# Side-chain edits in a minibinder against integrase

The target is integrase, or a portion of it: MSNISKHYATNKALPEHKRNQVIQSWYEPALRTLSKILAVKEANLRKINRDIKNAAVSRDEFIDALLTDHRTLRHDHASEIITSLYRAGKIRFLGRFIQMNEQGGEV

The starting minibinder has 91 residues: SSPLLRFLRKLRKAVEKKLIKAEKSFAKHLKREEELQAAEPSKSVDAALEKIGEKVTHDFEMMAGYENMIEAIGAAEKAVERVLTGEPGAS

Predicted complex (target, then binder):
Amino acid sequence: MSNISKHYATNKALPEHKRNQVIQSWYEPALRTLSKILAVKEANLRKINRDIKNAAVSRDEFIDALLTDHRTLRHDHASEIITSLYRAGKIRFLGRFIQMNEQGGEV
Amino acid sequence: SSPLLRFLRKLRKAVEKKLIKAEKSFAKHLKREEELQAAEPSKSVDAALEKIGEKVTHDFEMMAGYENMIEAIGAAEKAVERVLTGEPGAS
Repeated sequence: MSNISKHYATNKALPEHKRNQVIQSWYEPALRTLSKILAVKEANLRKINRDIKNAAVSRDEFIDALLTDHRTLRHDHASEIITSLYRAGKIRFLGRFIQMNEQGGEV
Repeated sequence: SSPLLRFLRKLRKAVEKKLIKAEKSFAKHLKREEELQAAEPSKSVDAALEKIGEKVTHDFEMMAGYENMIEAIGAAEKAVERVLTGEPGAS
């Protein structure tokens, strides 16, 4: 709880709807990063003939990948983006691990 | 057949059995986590979520470790097979 308040304190200059717009603008780039690191996990599972539905990355791996791919992104913003993606139904949690939600990309 | 190759194959299959057991544990704990995530929020549900999330995390970490071991053992098997079939006069 206190970490969320501290993140918002660093961004309190922005109205809430503007913060939401900024966060939502990151959905596509963040999901692209997630898809890339999940593809590595999927390839490894295919090498050993395992079901790729178990491919997942840790929250820390996702944060690290986001910060690597997007140099202007800060750790607290990456964490907030991840929480927002979860609330929007774009990702799901498996304990500390993260998967893409299938419905988000399926037609 | 090479004693080393036979040992590596036996080791890989043993790790594969451990991976299957970890996957079954993961599926059970994940189902419970999903049920708690859908439940009405409360302090008791939040505490249960934290505990089950730790078990799901542990199971997934064990699965990832076993997967890495299987890949490494498989690579060792292929390296030994190359040596055995690539030996001068033997291949």

All structures and binding effects below are a model's predictions, plausible but never measured.

## Mutant 1

Following two edits, glutamate 23 to tyrosine and glutamate 33 to tryptophan, the binder is predicted to bind far less tightly than the parent sequence, the best design so far. In the parent's first helix, Glu23 forms a salt bridge with target Arg50, and Glu33 hydrogen-bonds to the backbone of target Gly95. The mutant cannot be placed reliably, so lost charge pairing and added bulk are only possible causes.

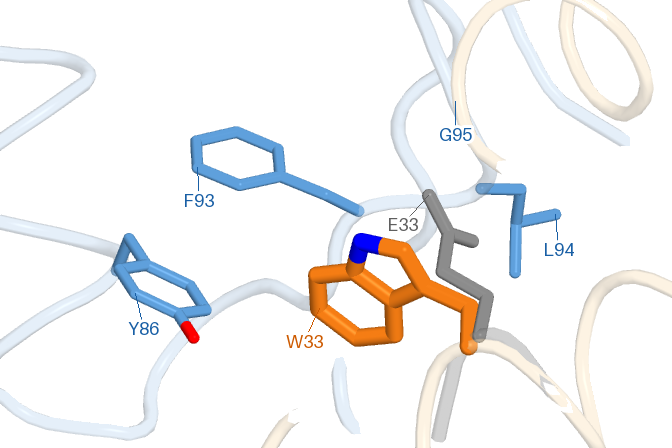
Glutamate 33 (gray) to tryptophan (orange), overlaid on the parent's pose, with target Tyr86, Phe93, Leu94 and Gly95 in blue. The close-ups each come from a single predicted structure, whose polar contacts are dashed; the text counts only contacts that most of the models share.

## Mutant 2

Changing glutamate 33 to valine, phenylalanine 60 to histidine and glutamate 71 to leucine weakens predicted binding. On the parent's second helix, Phe60 rests against target Ala56 and Phe97, while Glu71 pairs with target Lys47 and touches Ile48. Histidine is more polar than phenylalanine, and valine lacks a hydrogen-bonding side chain, but no single edit can be blamed.

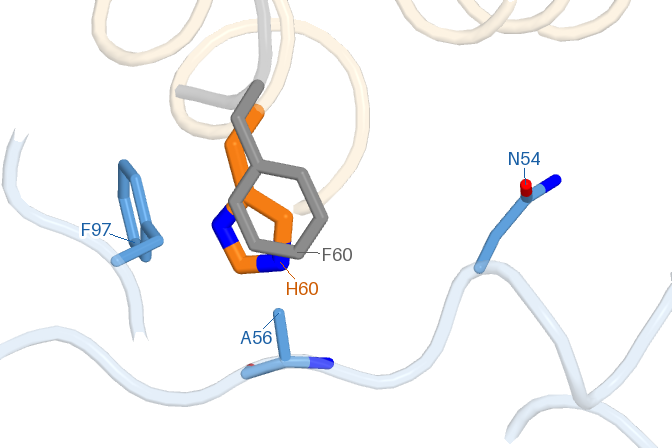
Phenylalanine 60 to histidine, beside target Asn54, Ala56 and Phe97.

## Mutant 3

Computationally, the binder carrying glutamate 67 to tyrosine binds much less favorably than the parent sequence. Binder Glu67 lies against target Ile48. An aromatic ring may be too large for this spot, although the mutant's position is too uncertain to confirm a clash.

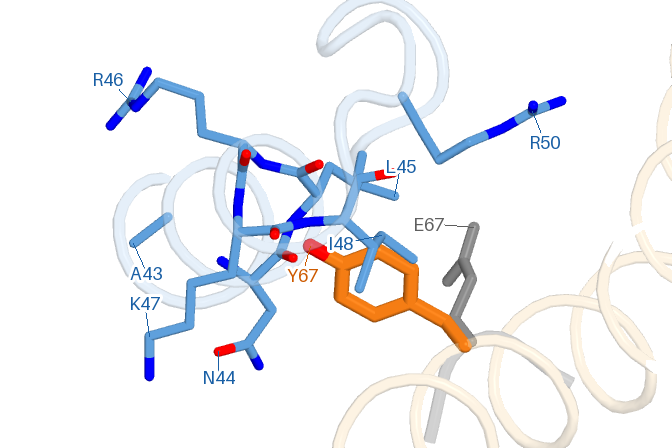
Glutamate 67 to tyrosine, overlaid on the parent's pose, near target Leu45, Lys47 and Ile48.

## Mutant 4

Per the model, glutamate 67 to aspartate probably lowers affinity. No dependable complex emerges, but the charge is unchanged, which points to shape. Aspartate is one methylene shorter and may offer target Ile48 a carboxylate where glutamate offers hydrocarbon.

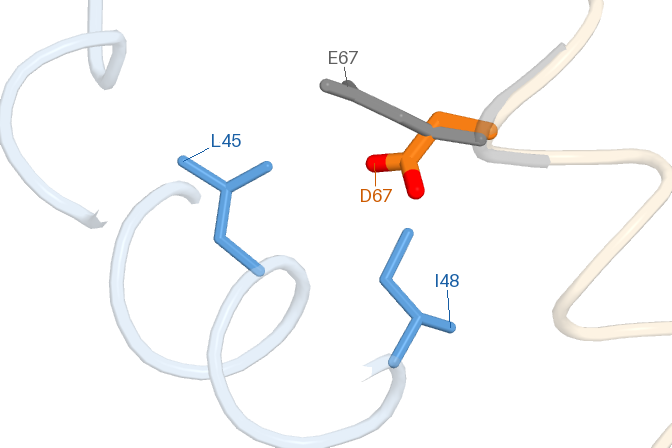
Glutamate 67 to aspartate, overlaid on the parent's pose, with target Leu45 and Ile48.

## Mutant 5

The thing to know about glutamate 61 to aspartate is that it weakens the predicted interaction. Binder Glu61 forms a salt bridge with target Arg96 and leans on Phe97. A shorter side chain might hold its charge awkwardly between these neighbors, though the model does not settle how the mutant sits.

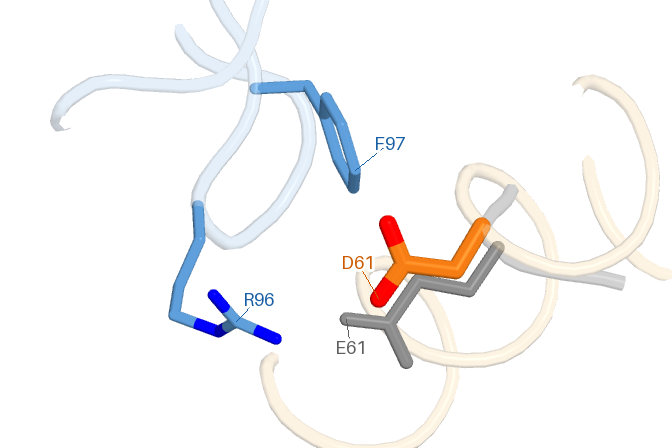
Glutamate 61 to aspartate, overlaid on the parent's pose, with target Arg96 and Phe97.

## Mutant 6

Following glutamate 61 to aspartate and glutamate 71 to isoleucine, the binder is expected to bind far less tightly. The drop exceeds that for Asp61 alone, suggesting a further cost from Ile71. Isoleucine cannot pair with target Lys47, and its branch near the backbone may fit poorly here, but there is no trustworthy structure to check.

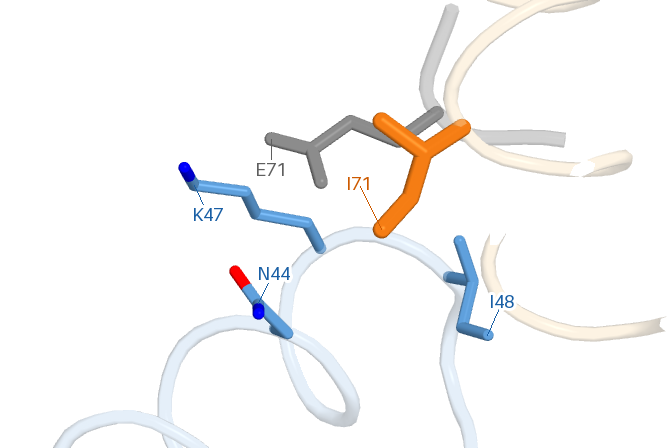
Glutamate 71 to isoleucine, beside target Asn44, Lys47 and Ile48.

## Mutant 7

What glutamate 61 to tyrosine does to modelled binding is weaken it greatly. Tyrosine could in principle stack against target Arg96 or Phe97, both neighbors of binder Glu61, yet no convincing arrangement appears. The ring may need more room than the site provides.

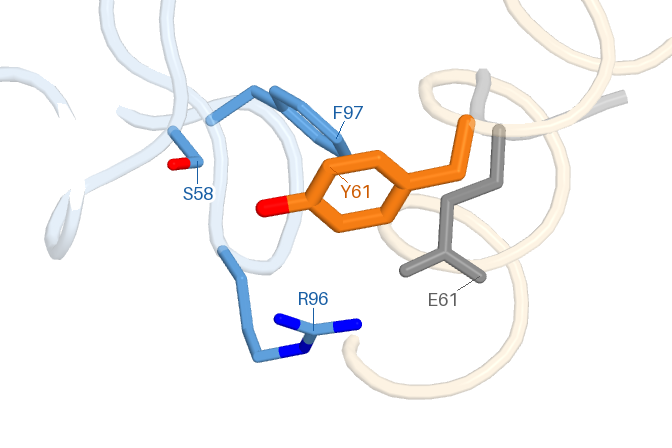
Glutamate 61 to tyrosine, overlaid on the parent's pose, with target Ser58, Arg96 and Phe97.

## Mutant 8

Computationally, the binder carrying phenylalanine 26 to methionine and glutamate 71 to aspartate compares unfavorably with the parent sequence. The first edit replaces a rigid ring against target Leu94 with a flexible chain, and the second shortens the acid that reaches target Lys47. Either could matter, and the new contacts are uncertain.

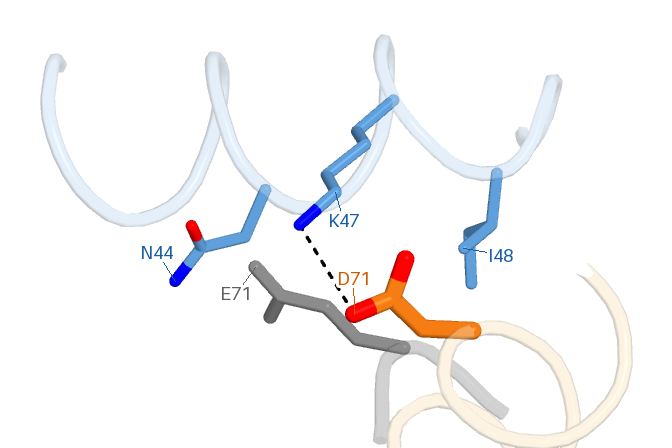
Glutamate 71 to aspartate, beside target Asn44, Lys47 and Ile48.

## Mutant 9

Per the model, combining leucine 19 to lysine, valine 56 to lysine and phenylalanine 60 to leucine probably lowers affinity sharply. In the parent, Leu19 touches target Arg50, and Val56 covers target Leu94 and Gly95. The lysines would put one positive charge beside another and a second against a nonpolar patch. Both are plausible penalties, but the mutant has no reliable placement and the three effects are entangled.

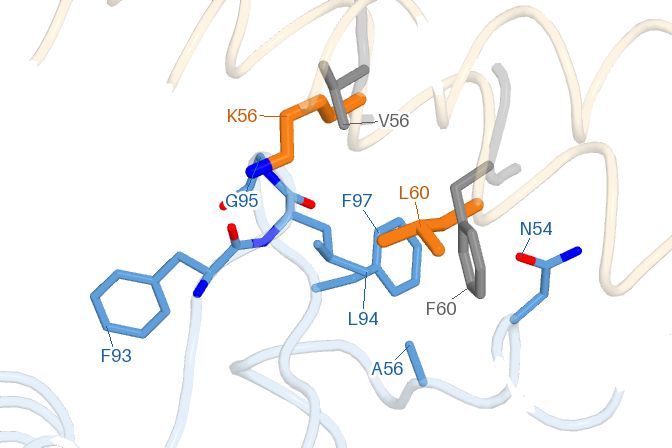
Phenylalanine 60 to leucine and valine 56 to lysine, overlaid on the parent's pose, near target Ala56, Leu94, Gly95 and Phe97.

## Mutant 10

The point about glutamate 33 to histidine with glutamate 71 to leucine is that the pair strengthens the predicted interaction. This mutant becomes the parent sequence.

Binder Leu71 gives up the salt bridge but nestles against target Asn44, Lys47 and Ile48. Lysine has a long hydrocarbon stem, so a nonpolar partner can suit it. Binder His33 loses the hydrogen bond to target Gly95 and only grazes Phe93. Binder Phe26 and Val56 also lose touch with target Leu94 and Gly95, respectively. The contacts hint at Leu71 as the source of the gain, but neither edit is isolated, and mutant 2 carries the same leucine in different company.

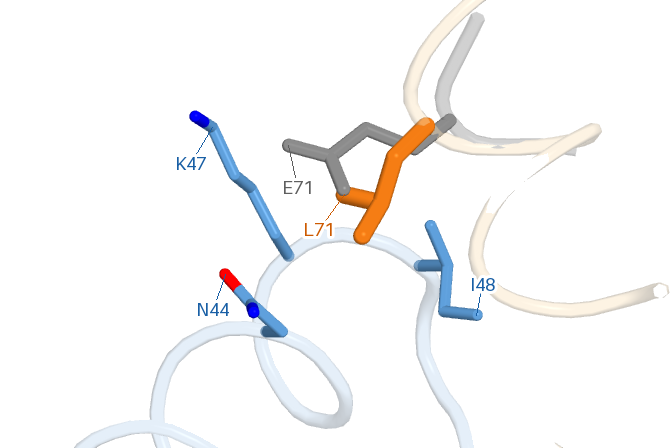
Glutamate 71 to leucine, beside target Asn44, Lys47 and Ile48.

## Mutant 11

Following phenylalanine 60 to leucine, the binder is predicted to bind far more tightly, and the edit joins the parent sequence. Before the edit, Phe60 touches target Ala56, Leu94 and Phe97, whereas Leu60 keeps only the latter two. The contacts alone do not explain the gain. Perhaps a smaller, still nonpolar side chain lets the helix seat more comfortably. The same edit appears in mutant 9, showing how a favorable change can be hidden in a combination.

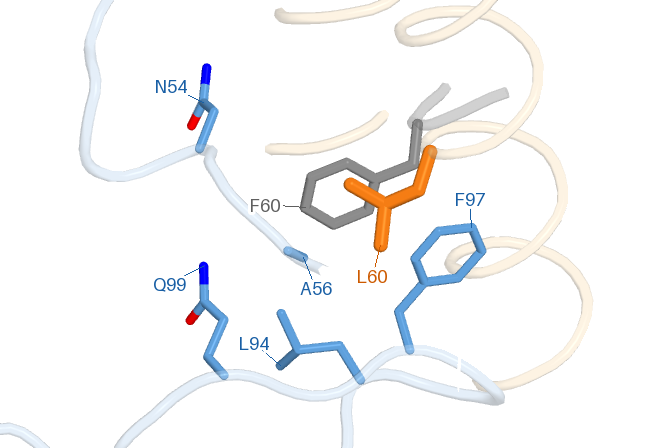
Phenylalanine 60 to leucine, near target Ala56, Leu94 and Phe97.

## Mutant 12

Changing histidine 33 to leucine leaves predicted binding about as it is. Binder His33 brushes target Phe93, Leu94 and Gly95, while Leu33 settles against Leu94. Exchanging light contacts for a firmer nonpolar one seems an even trade, and the parent sequence keeps histidine.

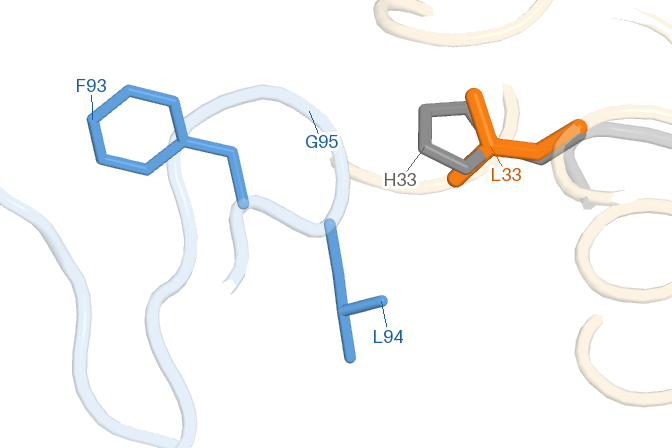
Histidine 33 to leucine, beside target Phe93, Leu94 and Gly95.

## Mutant 13

Computationally, the binder carrying glutamate 34 to arginine and leucine 71 to lysine binds much less favorably than the parent sequence. Binder Glu34 forms a salt bridge with target Arg92, whereas Arg34 finds no lasting partner. Binder Lys71 touches and hydrogen-bonds to target Asn44 but leaves Lys47 and Ile48. Each edit brings positive charge toward a positive target residue, so repulsion may compound the lost contacts.

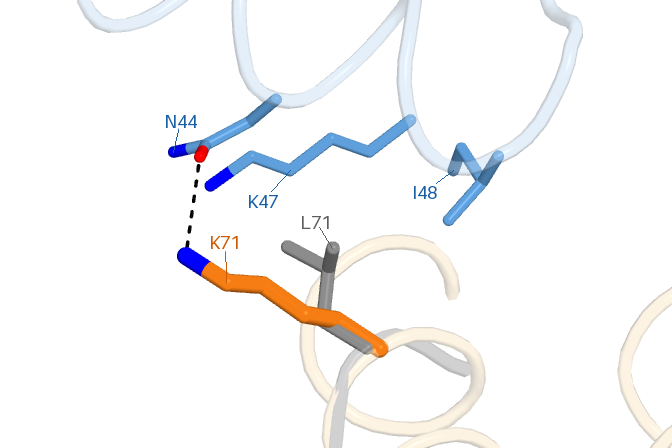
Leucine 71 to lysine, beside target Asn44, Lys47 and Ile48.

## Mutant 14

Per the model, leucine 19 to valine, glutamate 54 to isoleucine and glutamate 61 to asparagine together probably lower affinity. Binder Val19 still meets target Arg50, and Asn61 still meets target Phe97. However, the parent's Glu54 and Glu61 both form salt bridges with target Arg96, and neither survives. Removing both acids at once may account for the loss.

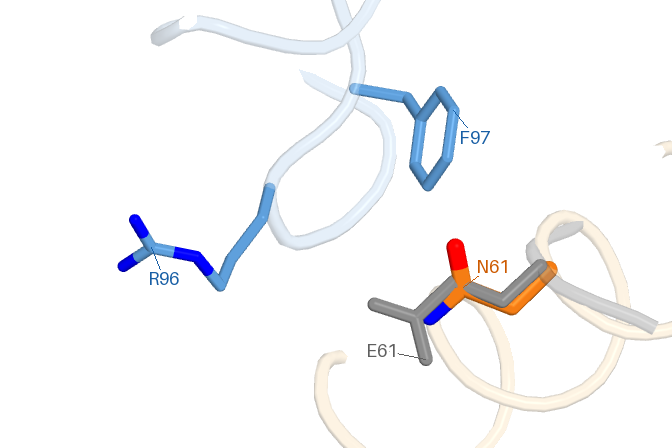
Glutamate 61 to asparagine, beside target Arg96 and Phe97.

## Mutant 15

The thing to know about glutamate 16 to leucine, histidine 33 to leucine and glutamate 67 to threonine is that together they strengthen the modelled interaction. All three enter the parent sequence.

Where binder Glu16 has no stable contact, Leu16 lies against target Arg50, and binder Ile20 now joins it. Leu33 meets target Leu94, while Thr67 keeps the contact with target Ile48 but not Leu45. Since Leu33 alone is neutral in mutant 12, the gain plausibly comes from nonpolar cover around Arg50, from threonine's compact, methyl-bearing side chain, or from the combination.

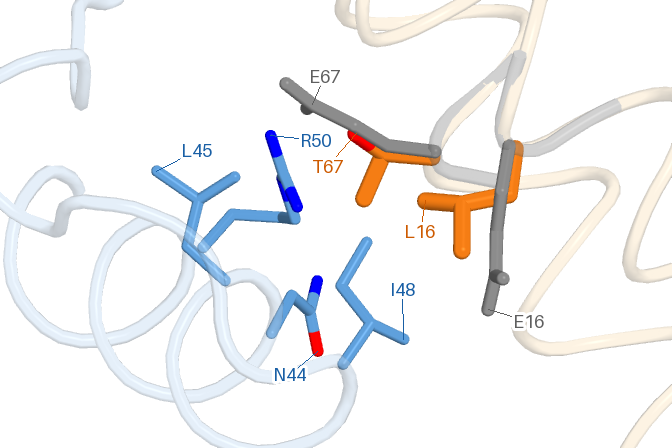
Glutamate 67 to threonine and glutamate 16 to leucine, with target Asn44, Leu45, Ile48 and Arg50.

## Mutant 16

Following glutamate 61 to leucine and leucine 71 to threonine, the binder is expected to bind less tightly. Leu61 stays against target Phe97 but cannot pair with Arg96. Thr71 only skims target Ile48, where leucine also reaches Asn44 and Lys47. Threonine may be too short for that patch, though either edit could contribute.

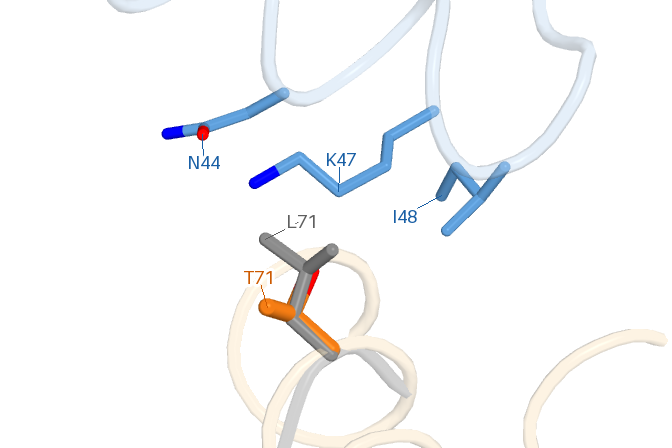
Leucine 71 to threonine, beside target Asn44, Lys47 and Ile48.

## Mutant 17

Changing asparagine 68 to serine, threonine 85 to serine and alanine 90 to glutamate leaves computed binding essentially unchanged. Binder positions 68 and 85 lie in the second helix and position 90 in a loop. None holds a contact with the target before or after, which probably explains the indifference. The edits are not kept.

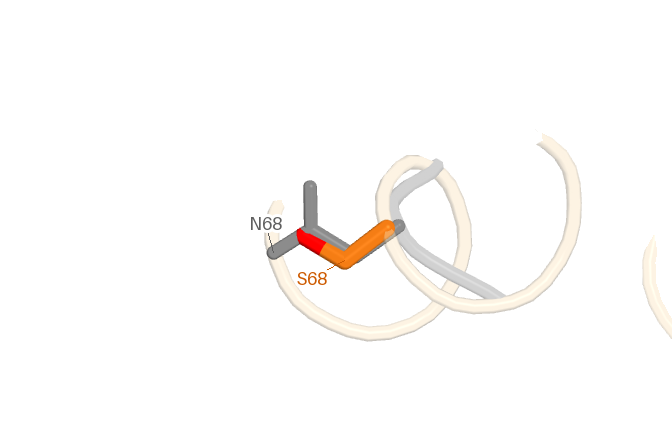
Asparagine 68 to serine, with no target residue near enough to show.

## Mutant 18

Computationally, the binder carrying glutamate 61 to threonine and isoleucine 70 to alanine binds comparably to the parent sequence, which is retained. Ala70 touches target Ile48, as Ile70 does. Thr61 loses the salt bridge to target Arg96 and scarcely reaches Phe97, and binder Leu16 slips off target Arg50. The contacts do not explain why this costs so little, but the Glu61 salt bridge appears dispensable in this setting.

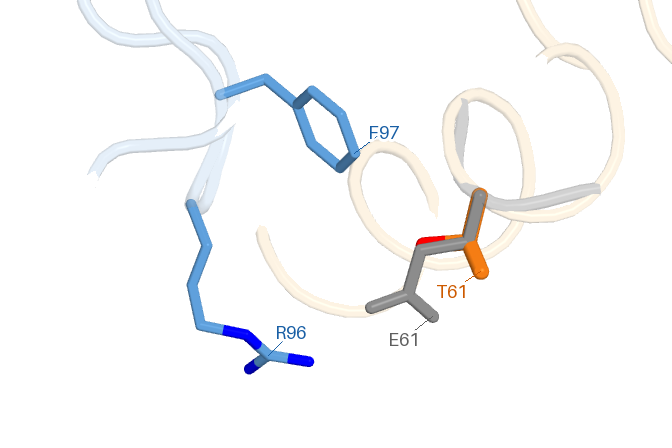
Glutamate 61 to threonine, beside target Arg96 and Phe97.

## What the target wants from a binder

The best design overall is mutant 15: SSPLLRFLRKLRKAVLKKLIKAEKSFAKHLKRLEELQAAEPSKSVDAALEKIGEKVTHDLEMMAGYTNMILAIGAAEKAVERVLTGEPGAS

It differs from the start by Leu16, Leu33, Leu60, Thr67 and Leu71. It is predicted to bind far better, and its interface is modelled with confidence.

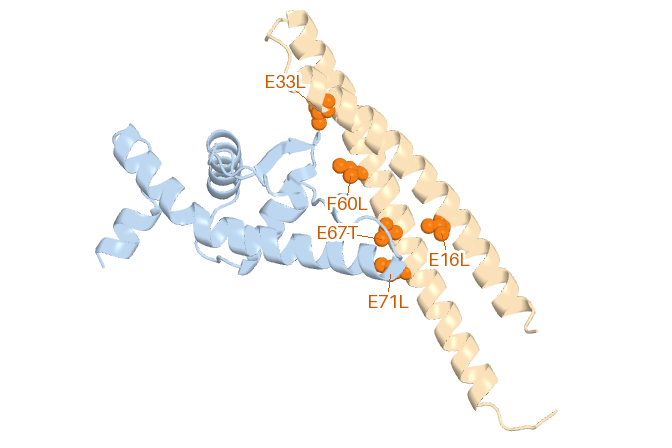
The final complex, with the target pale blue, the binder pale orange and side chains that differ from the start as orange spheres.

The predictions favor nonpolar cover over three areas of the target. Target Leu94 and Phe97 take binder Leu60, the clearest single gain, with Phe26, Leu33 and Val56 also around Leu94. Target Ile48 takes binder Thr67, Ile70 and Leu71, with a compact side chain apparently suiting position 67 and leucine's reach suiting position 71. Target Arg50 is flanked by binder Leu16, Leu19 and Ile20. Binder Phe26 and Met63 add contact with target Asn54.

The favored design also meets the target's arginines with acids: binder Glu23 with Arg50, Glu34 with Arg92 and Glu61 with Arg96, whose backbone hydrogen-bonds to binder Thr57. Position 61 tolerates threonine, at least alongside Ala70.

The predictions argue most directly against tyrosine or aspartate at binder positions 61 and 67, and against phenylalanine in place of leucine at 60. Less certainly, because the evidence comes from combined edits, they disfavor large aromatic rings at 23 and 33, positive charge at 19, 34, 56 and 71, and removing both acids near target Arg96.